Student: The site on MspA from Mycobacteroides includes a big tryptophan, almost at the end of the chain. What sits against it?

Tutor: Part of a 71-residue minibinder. All the structures and binding outcomes we discuss are computed, not measured.

Student: The target reads: MGRNMPELPSLRTRPIQLTGRSETISVTDITYFDGTQYQRAEHVSLPWTTEVHVGDLTGNGHTTNRAEVRANWPIEPGSCGSVTTRIHYQGKVLIENTRDKGEVGCATSTFSFHWG

The starting binder reads: VEELKMNKKKRRLAEKFARFVRSLDPNWRPQRAVALREGKLLIFVFSRTNPKTGDAEAVLVPVPEKALALQ

How do they fit together?

Tutor: The binder's first helix and the end of its third strand meet the target's F111, F113 and that tryptophan, W115. The same strand pairs backbone to backbone with target G105, A107, S109 and F111, while the binder's first strand lies by target Y89 to L94. Each variant makes replacements in the best binder so far, the parent sequence.

Student: Give me a call on L60F: keep, cut, or indifferent?

Tutor: Cut; predicted binding worsens sharply. Leucine on the third strand rests against target L94 and T108. Phenylalanine keeps those neighbors and the backbone hydrogen bonds, but binder L36 and E38 lose contacts elsewhere. The ring may be too bulky to fit without disturbing its surroundings.

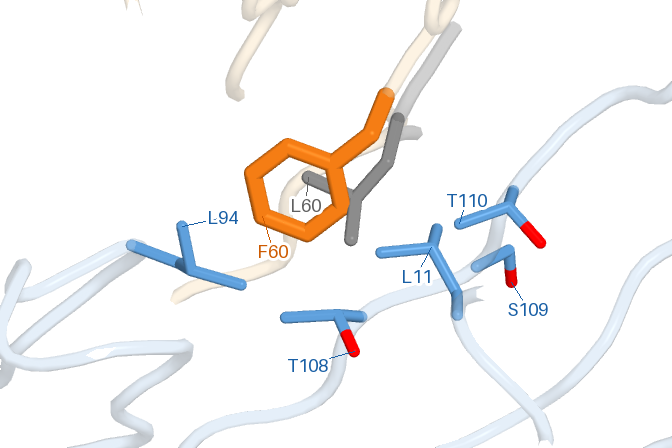
L60F near target L94 and T108, with the old side chain gray, the new one orange and target residues blue. Only one of the repeated predictions is pictured each time, with dashes for its possible hydrogen bonds; the text goes by what most predictions agree on, which may be fewer bonds.

Student: With V34F, would the binder hold the target more firmly?

Tutor: No, about as firmly as before, in the model. This first-strand valine touches target K92, and phenylalanine reaches L94 too. However, binder R32 loses its hydrogen bond to that leucine's backbone, so gains and losses may cancel.

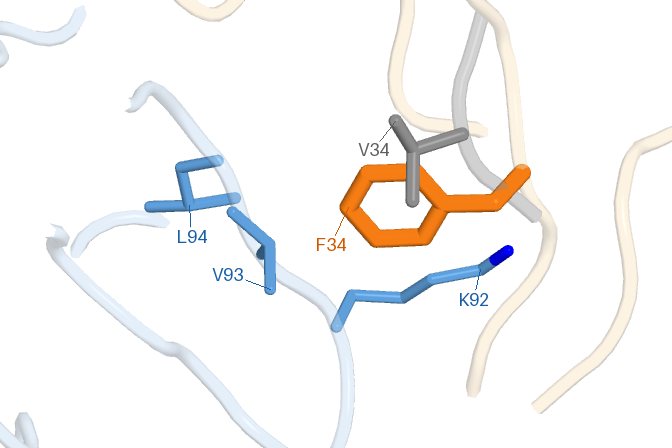
V34F beside target K92, V93 and L94.

Student: True or false: relative to the parent sequence, V61L would favor binding.

Tutor: False; it is predicted to disfavor binding. The third-strand side chain trades target F113 for F111, and binder P64 comes away from target W115. Valine, branched close to the backbone, generally suits strands and may seat this stretch better.

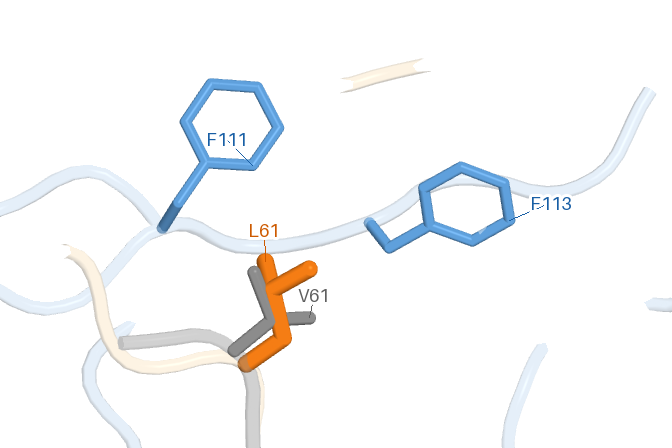
V61L with target F111 and F113.

Student: Rate L70K: helps, hurts, or neutral?

Tutor: Neutral, by prediction. Neither leucine nor lysine at this second-helix position makes lasting contact with the target, which probably explains why the charge is tolerated.

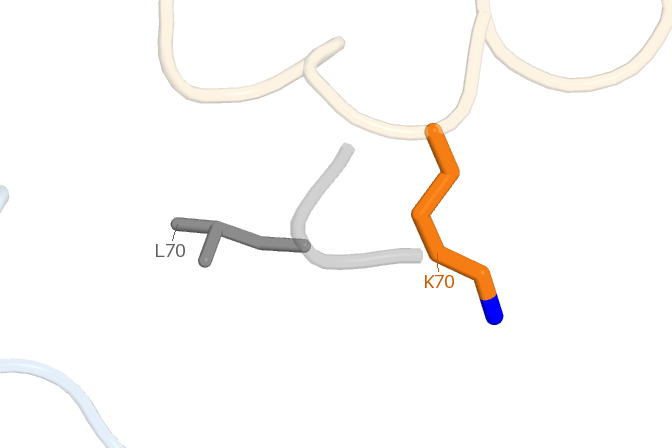
L70K, with the old binder overlaid on the new pose and no target residue near enough to draw.

Student: Tell me whether L60F with A67V leaves binding better or worse.

Tutor: Far worse, as modelled, and the binder shifts. F60 adds target L57 and T110 to its neighbors, while valine in the second helix meets target W115 as alanine does. L60F alone already does badly, so all we learn about A67V is that it fails to rescue it.

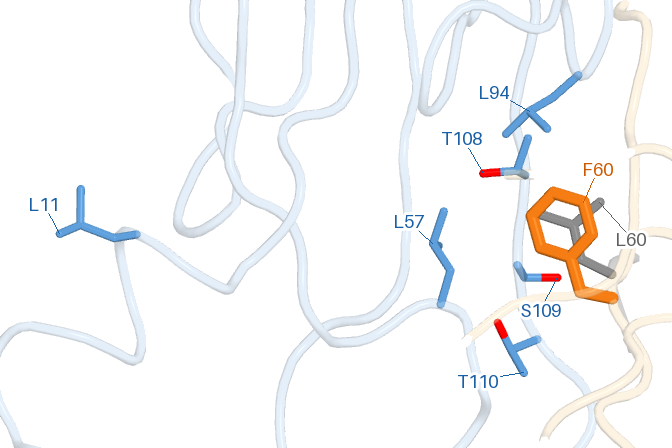
L60F among target L57, L94, T108 and T110.

Student: Would the binder bind better or worse after A58S?

Tutor: Much worse, the prediction says. Serine keeps alanine's contact with target I95 and its backbone pairing with A107 and S109, and even adds a hydrogen bond to T108. Perhaps that bond cannot repay the cost of taking a hydroxyl out of water and placing it beside a nonpolar side chain.

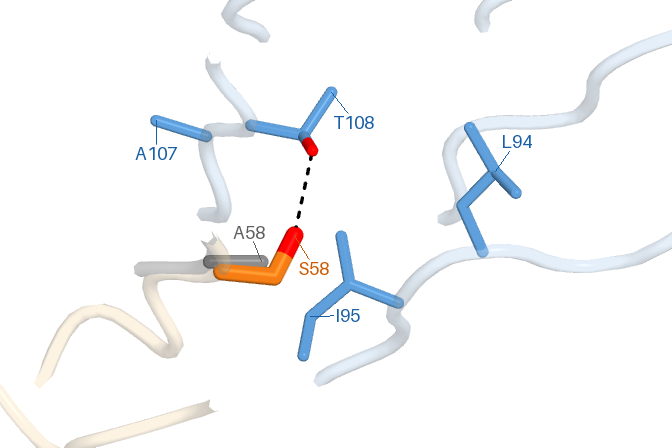
A58S next to target I95, A107 and T108.

Student: What's your call on A35M with D55R?

Tutor: Cut; computed binding drops steeply. Position 35, in the first strand, only grazes target K92 either way. On the third strand, aspartate forms a salt bridge with target R70, despite nearby E68 and E103. Arginine bridges to E103 instead but puts positive charge against R70. That reversal is the likelier cause, though neither replacement is tried alone.

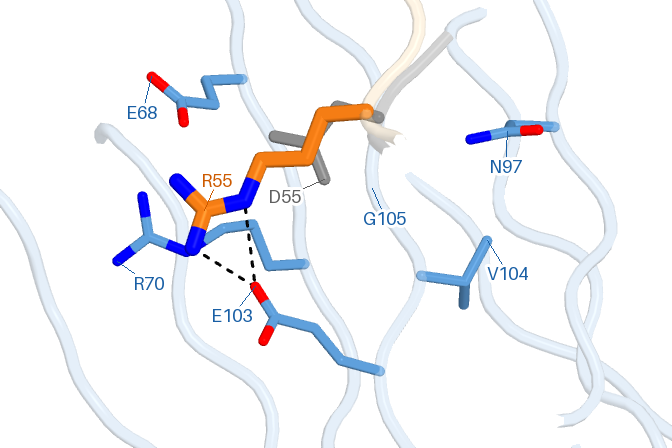
D55R among target E68, R70 and E103.

Student: Would F20W plus P62N give a firmer hold?

Tutor: No, a less firm one is expected. Tryptophan in the first helix keeps phenylalanine's partners, target F111 and F113. Asparagine on the third strand gives up proline's fit against target P9 and T110, gaining hydrogen bonds to the backbones of L57 and F111. The lost packing may matter, but the two replacements can't be separated.

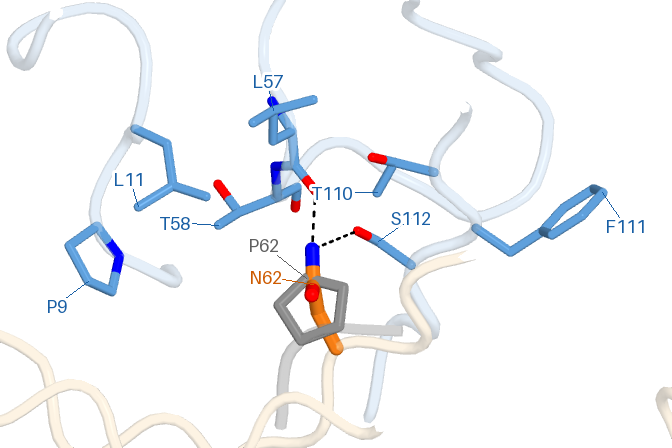
P62N near target P9, L57, T110 and F111.

Student: True or false: G54A would favor binding.

Tutor: False; predicted binding is essentially unaffected. Both residues bond through their third-strand backbone to target N97. Alanine's methyl also touches target R99, apparently to little effect.

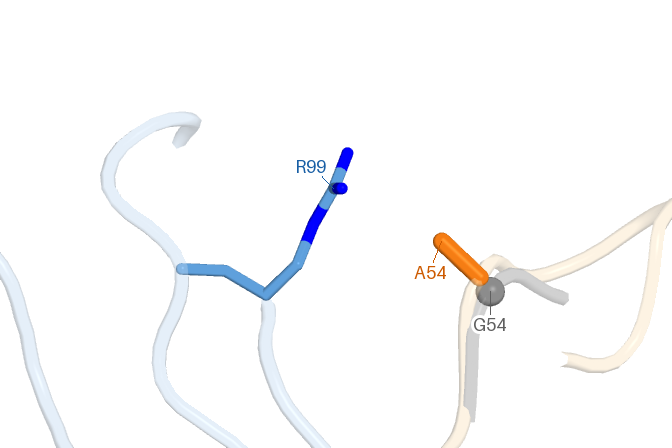
G54A beside target R99.

Student: How do you rate L36D with V45I?

Tutor: The pair helps in the model, and becomes the parent sequence. Leucine 36 in the first strand lies against target Y89, Q90 and K92, whereas aspartate only skims the first two. Binder A35 and R37 gain hydrogen bonds to target K92 and Q90. In the second strand, isoleucine settles against target L94, which valine hardly reaches. Either change could account for the gain.

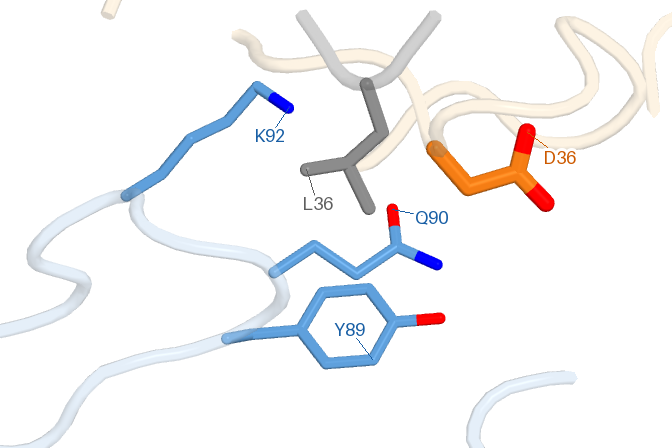
L36D by target Y89, Q90 and K92.

Student: Does F17H leave binding better or worse than that parent sequence?

Tutor: Worse, by prediction. Histidine in the first helix still meets target F113 and W115, but the binder moves, and A35 and R37 lose hydrogen bonds they had just gained. A smaller, more polar ring is probably a poorer partner for this aromatic patch.

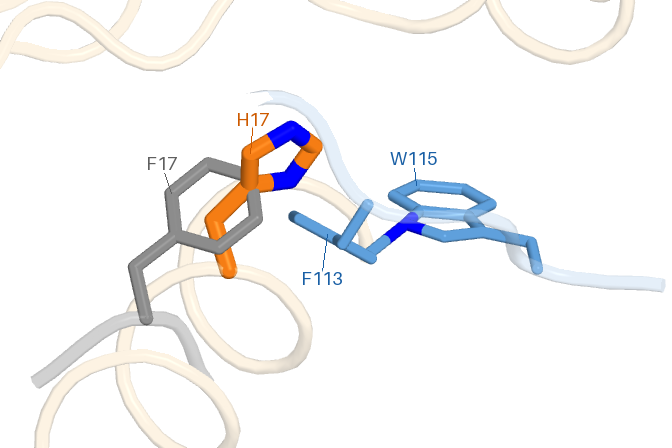
F17H against target F113 and W115.

Student: And after V34L, would it bind better or worse?

Tutor: Better, the model suggests, so V34L joins the parent sequence. Leucine touches target K92 just as valine does. Around it, binder D36 gains a hydrogen bond to target Y89 and binder V1 reaches target Q90, while the A35 and R37 bonds go. Leucine may fit the lysine's nonpolar stem better, but the contacts don't settle the reason.

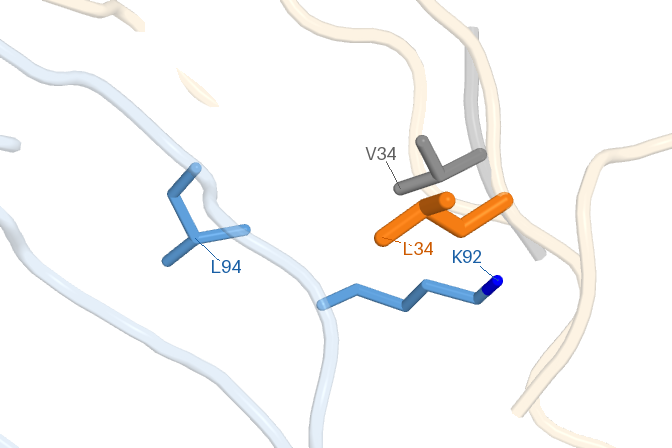
V34L with target K92 and L94.

Student: Keep, cut, or indifferent on L70M?

Tutor: Indifferent; modelled binding is flat. In this parent sequence, leucine touches target M5, and methionine touches target G116 instead. Both are near the ends of the target chain and seem to count for little.

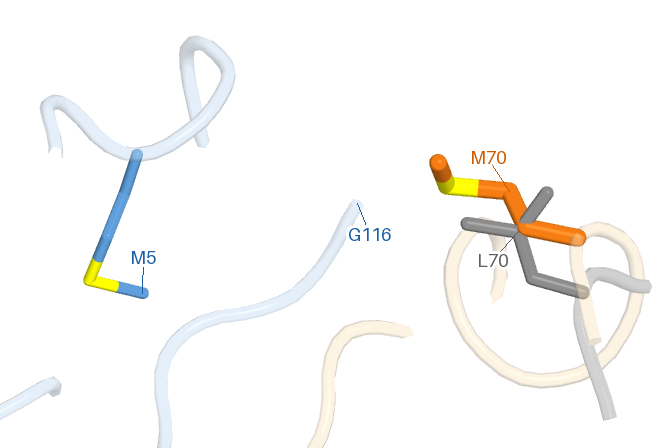
L70M with target M5 and G116.

Student: If D36L puts the leucine back, does the binder hold more firmly?

Tutor: No, less firmly, as predicted. In the parent sequence, aspartate now forms a salt bridge with target R14 and a hydrogen bond to Y89. Leucine still lies against Y89 but can make neither bond. With I45 unchanged, this shows that aspartate contributes in its own right here, plausibly through those polar partners.

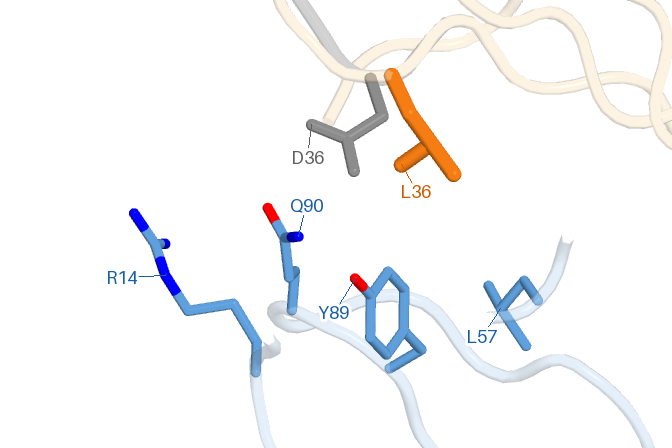
D36L near target R14, Y89 and Q90.

Student: True or false: Q71M would favor binding.

Tutor: False; computed binding hardly moves. Glutamine and methionine at the binder's tail both lean on target W115, so a less polar side chain seems to add nothing there.

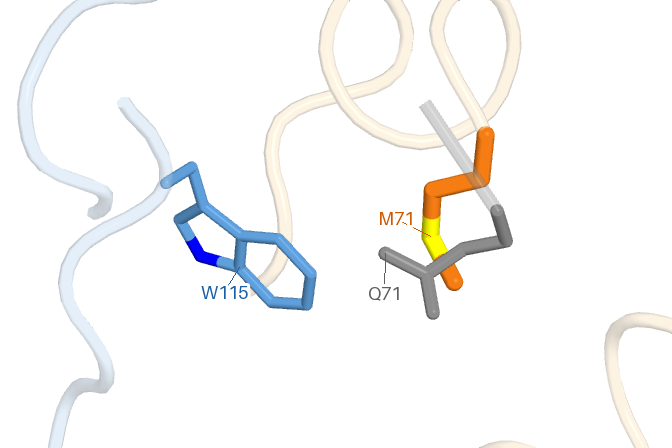
Q71M beside target W115.

Student: Does L34F help, hurt, or do neither?

Tutor: It hurts predicted binding. The ring spreads from target K92 onto Y89 and L94, yet binder V1 loses target Q90 and binder L13 loses target W115. Phenylalanine roughly matched valine earlier and trails leucine here, which suggests that fit matters more than reach at this position.

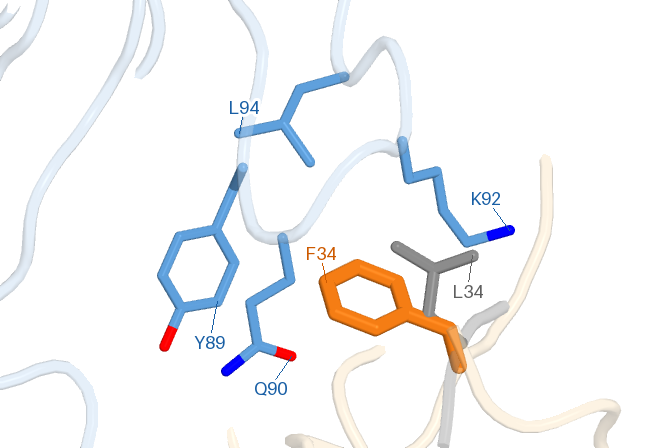
L34F among target Y89, K92 and L94.

Student: Tell me whether E38Q leaves binding better or worse.

Tutor: Neither; it looks about equal in the model. This loop glutamate forms a salt bridge with target R14, while glutamine has no lasting partner. The bridge appears dispensable, perhaps because binder D36 also pairs with that arginine in the parent sequence.

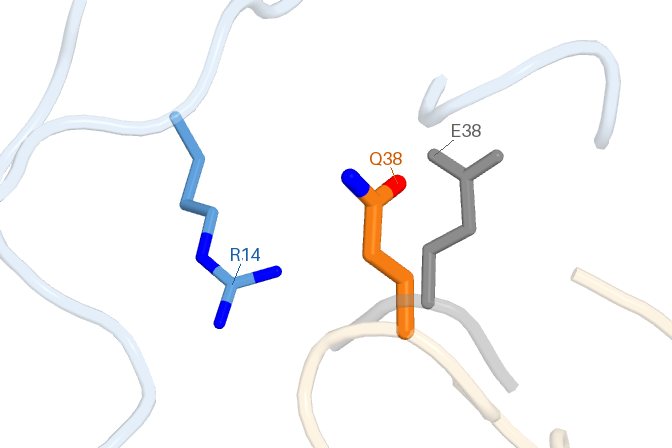
E38Q with target R14.

Student: Would binding be better or worse after F20W with Q31W?

Tutor: Far worse, going by the prediction. W20 adds target S112 to F111 and F113. In the first strand, glutamine only brushes target L94 and I95, while tryptophan bonds to the L94 backbone. The binder shifts, and its D36 loses the hydrogen bond to target Y89. Two large rings may be too much to accommodate, but neither can be blamed alone.

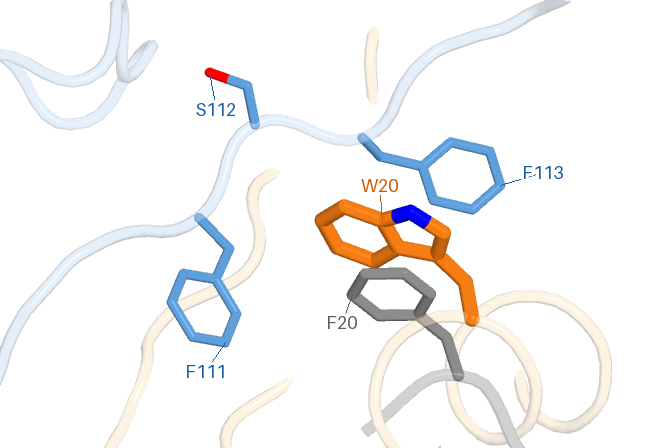
F20W against target F111, S112 and F113.

Student: Give me a call on R32K with I43F.

Tutor: Cut; predicted binding falls a long way. Lysine keeps arginine's hydrogen bond from the first strand to the target V93 backbone, and no longer sets a positive charge near target K92. In the second strand, isoleucine touches target Y89, whereas phenylalanine lies against P9, S10 and L11. Binder V1 and L34 both lose target K92. I suspect the ring, though the pair leaves that unproven.

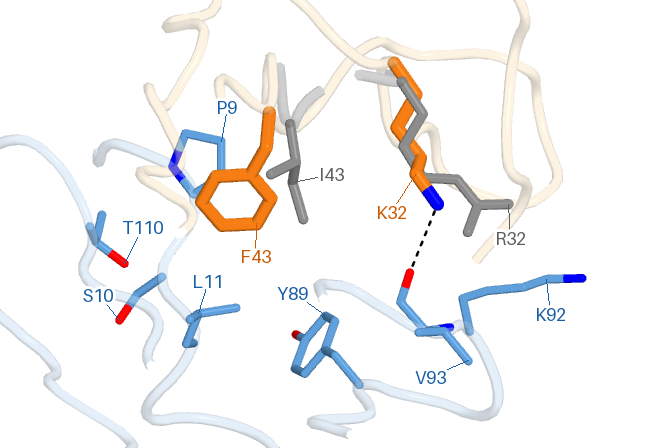
I43F and R32K with target P9, S10, L11, Y89, K92 and V93.

Student: Which design comes out best overall?

Tutor: The one carrying V34L, L36D and V45I. It is predicted to bind far better than the start, with a confidently modelled interface.

Its sequence is: VEELKMNKKKRRLAEKFARFVRSLDPNWRPQRALADREGKLLIFIFSRTNPKTGDAEAVLVPVPEKALALQ

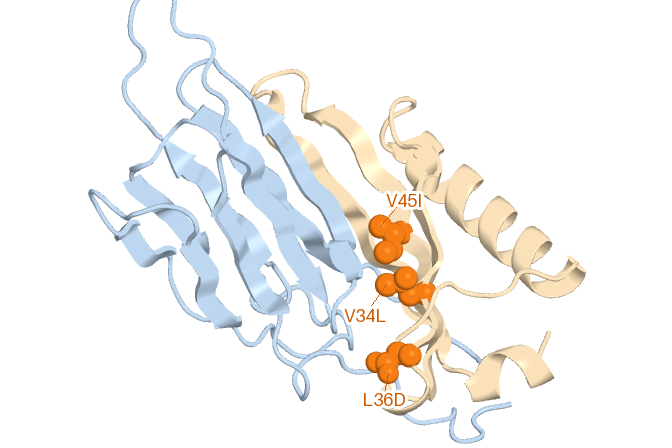
The final complex, with the target pale blue, the binder pale orange and side chains that differ from the start as orange spheres.

Student: So what does this target want from a binder?

Tutor: The predictions favor a third strand paired with the target from G105 to F111, carrying compact nonpolar side chains: alanine at 58, leucine at 60 and valine at 61. The target's F111, F113 and W115 are covered by binder F17 and F20, with phenylalanine preferred to histidine at 17. On the first strand, they favor leucine at 34 against target K92, and aspartate at 36 facing target R14 and Y89. I45 comes with the best design but is never tested alone. Keeping D55 opposite target R70, and P62 against target P9, looks prudent, though that rests on paired replacements.

They argue against phenylalanine at 34 or 60, serine at 58 and leucine at 61, and less certainly against larger rings at 20, 31 and 43. Binder positions 38, 54, 70 and 71 tolerate the replacements tried. An extra contact alone is no reason to expect tighter binding.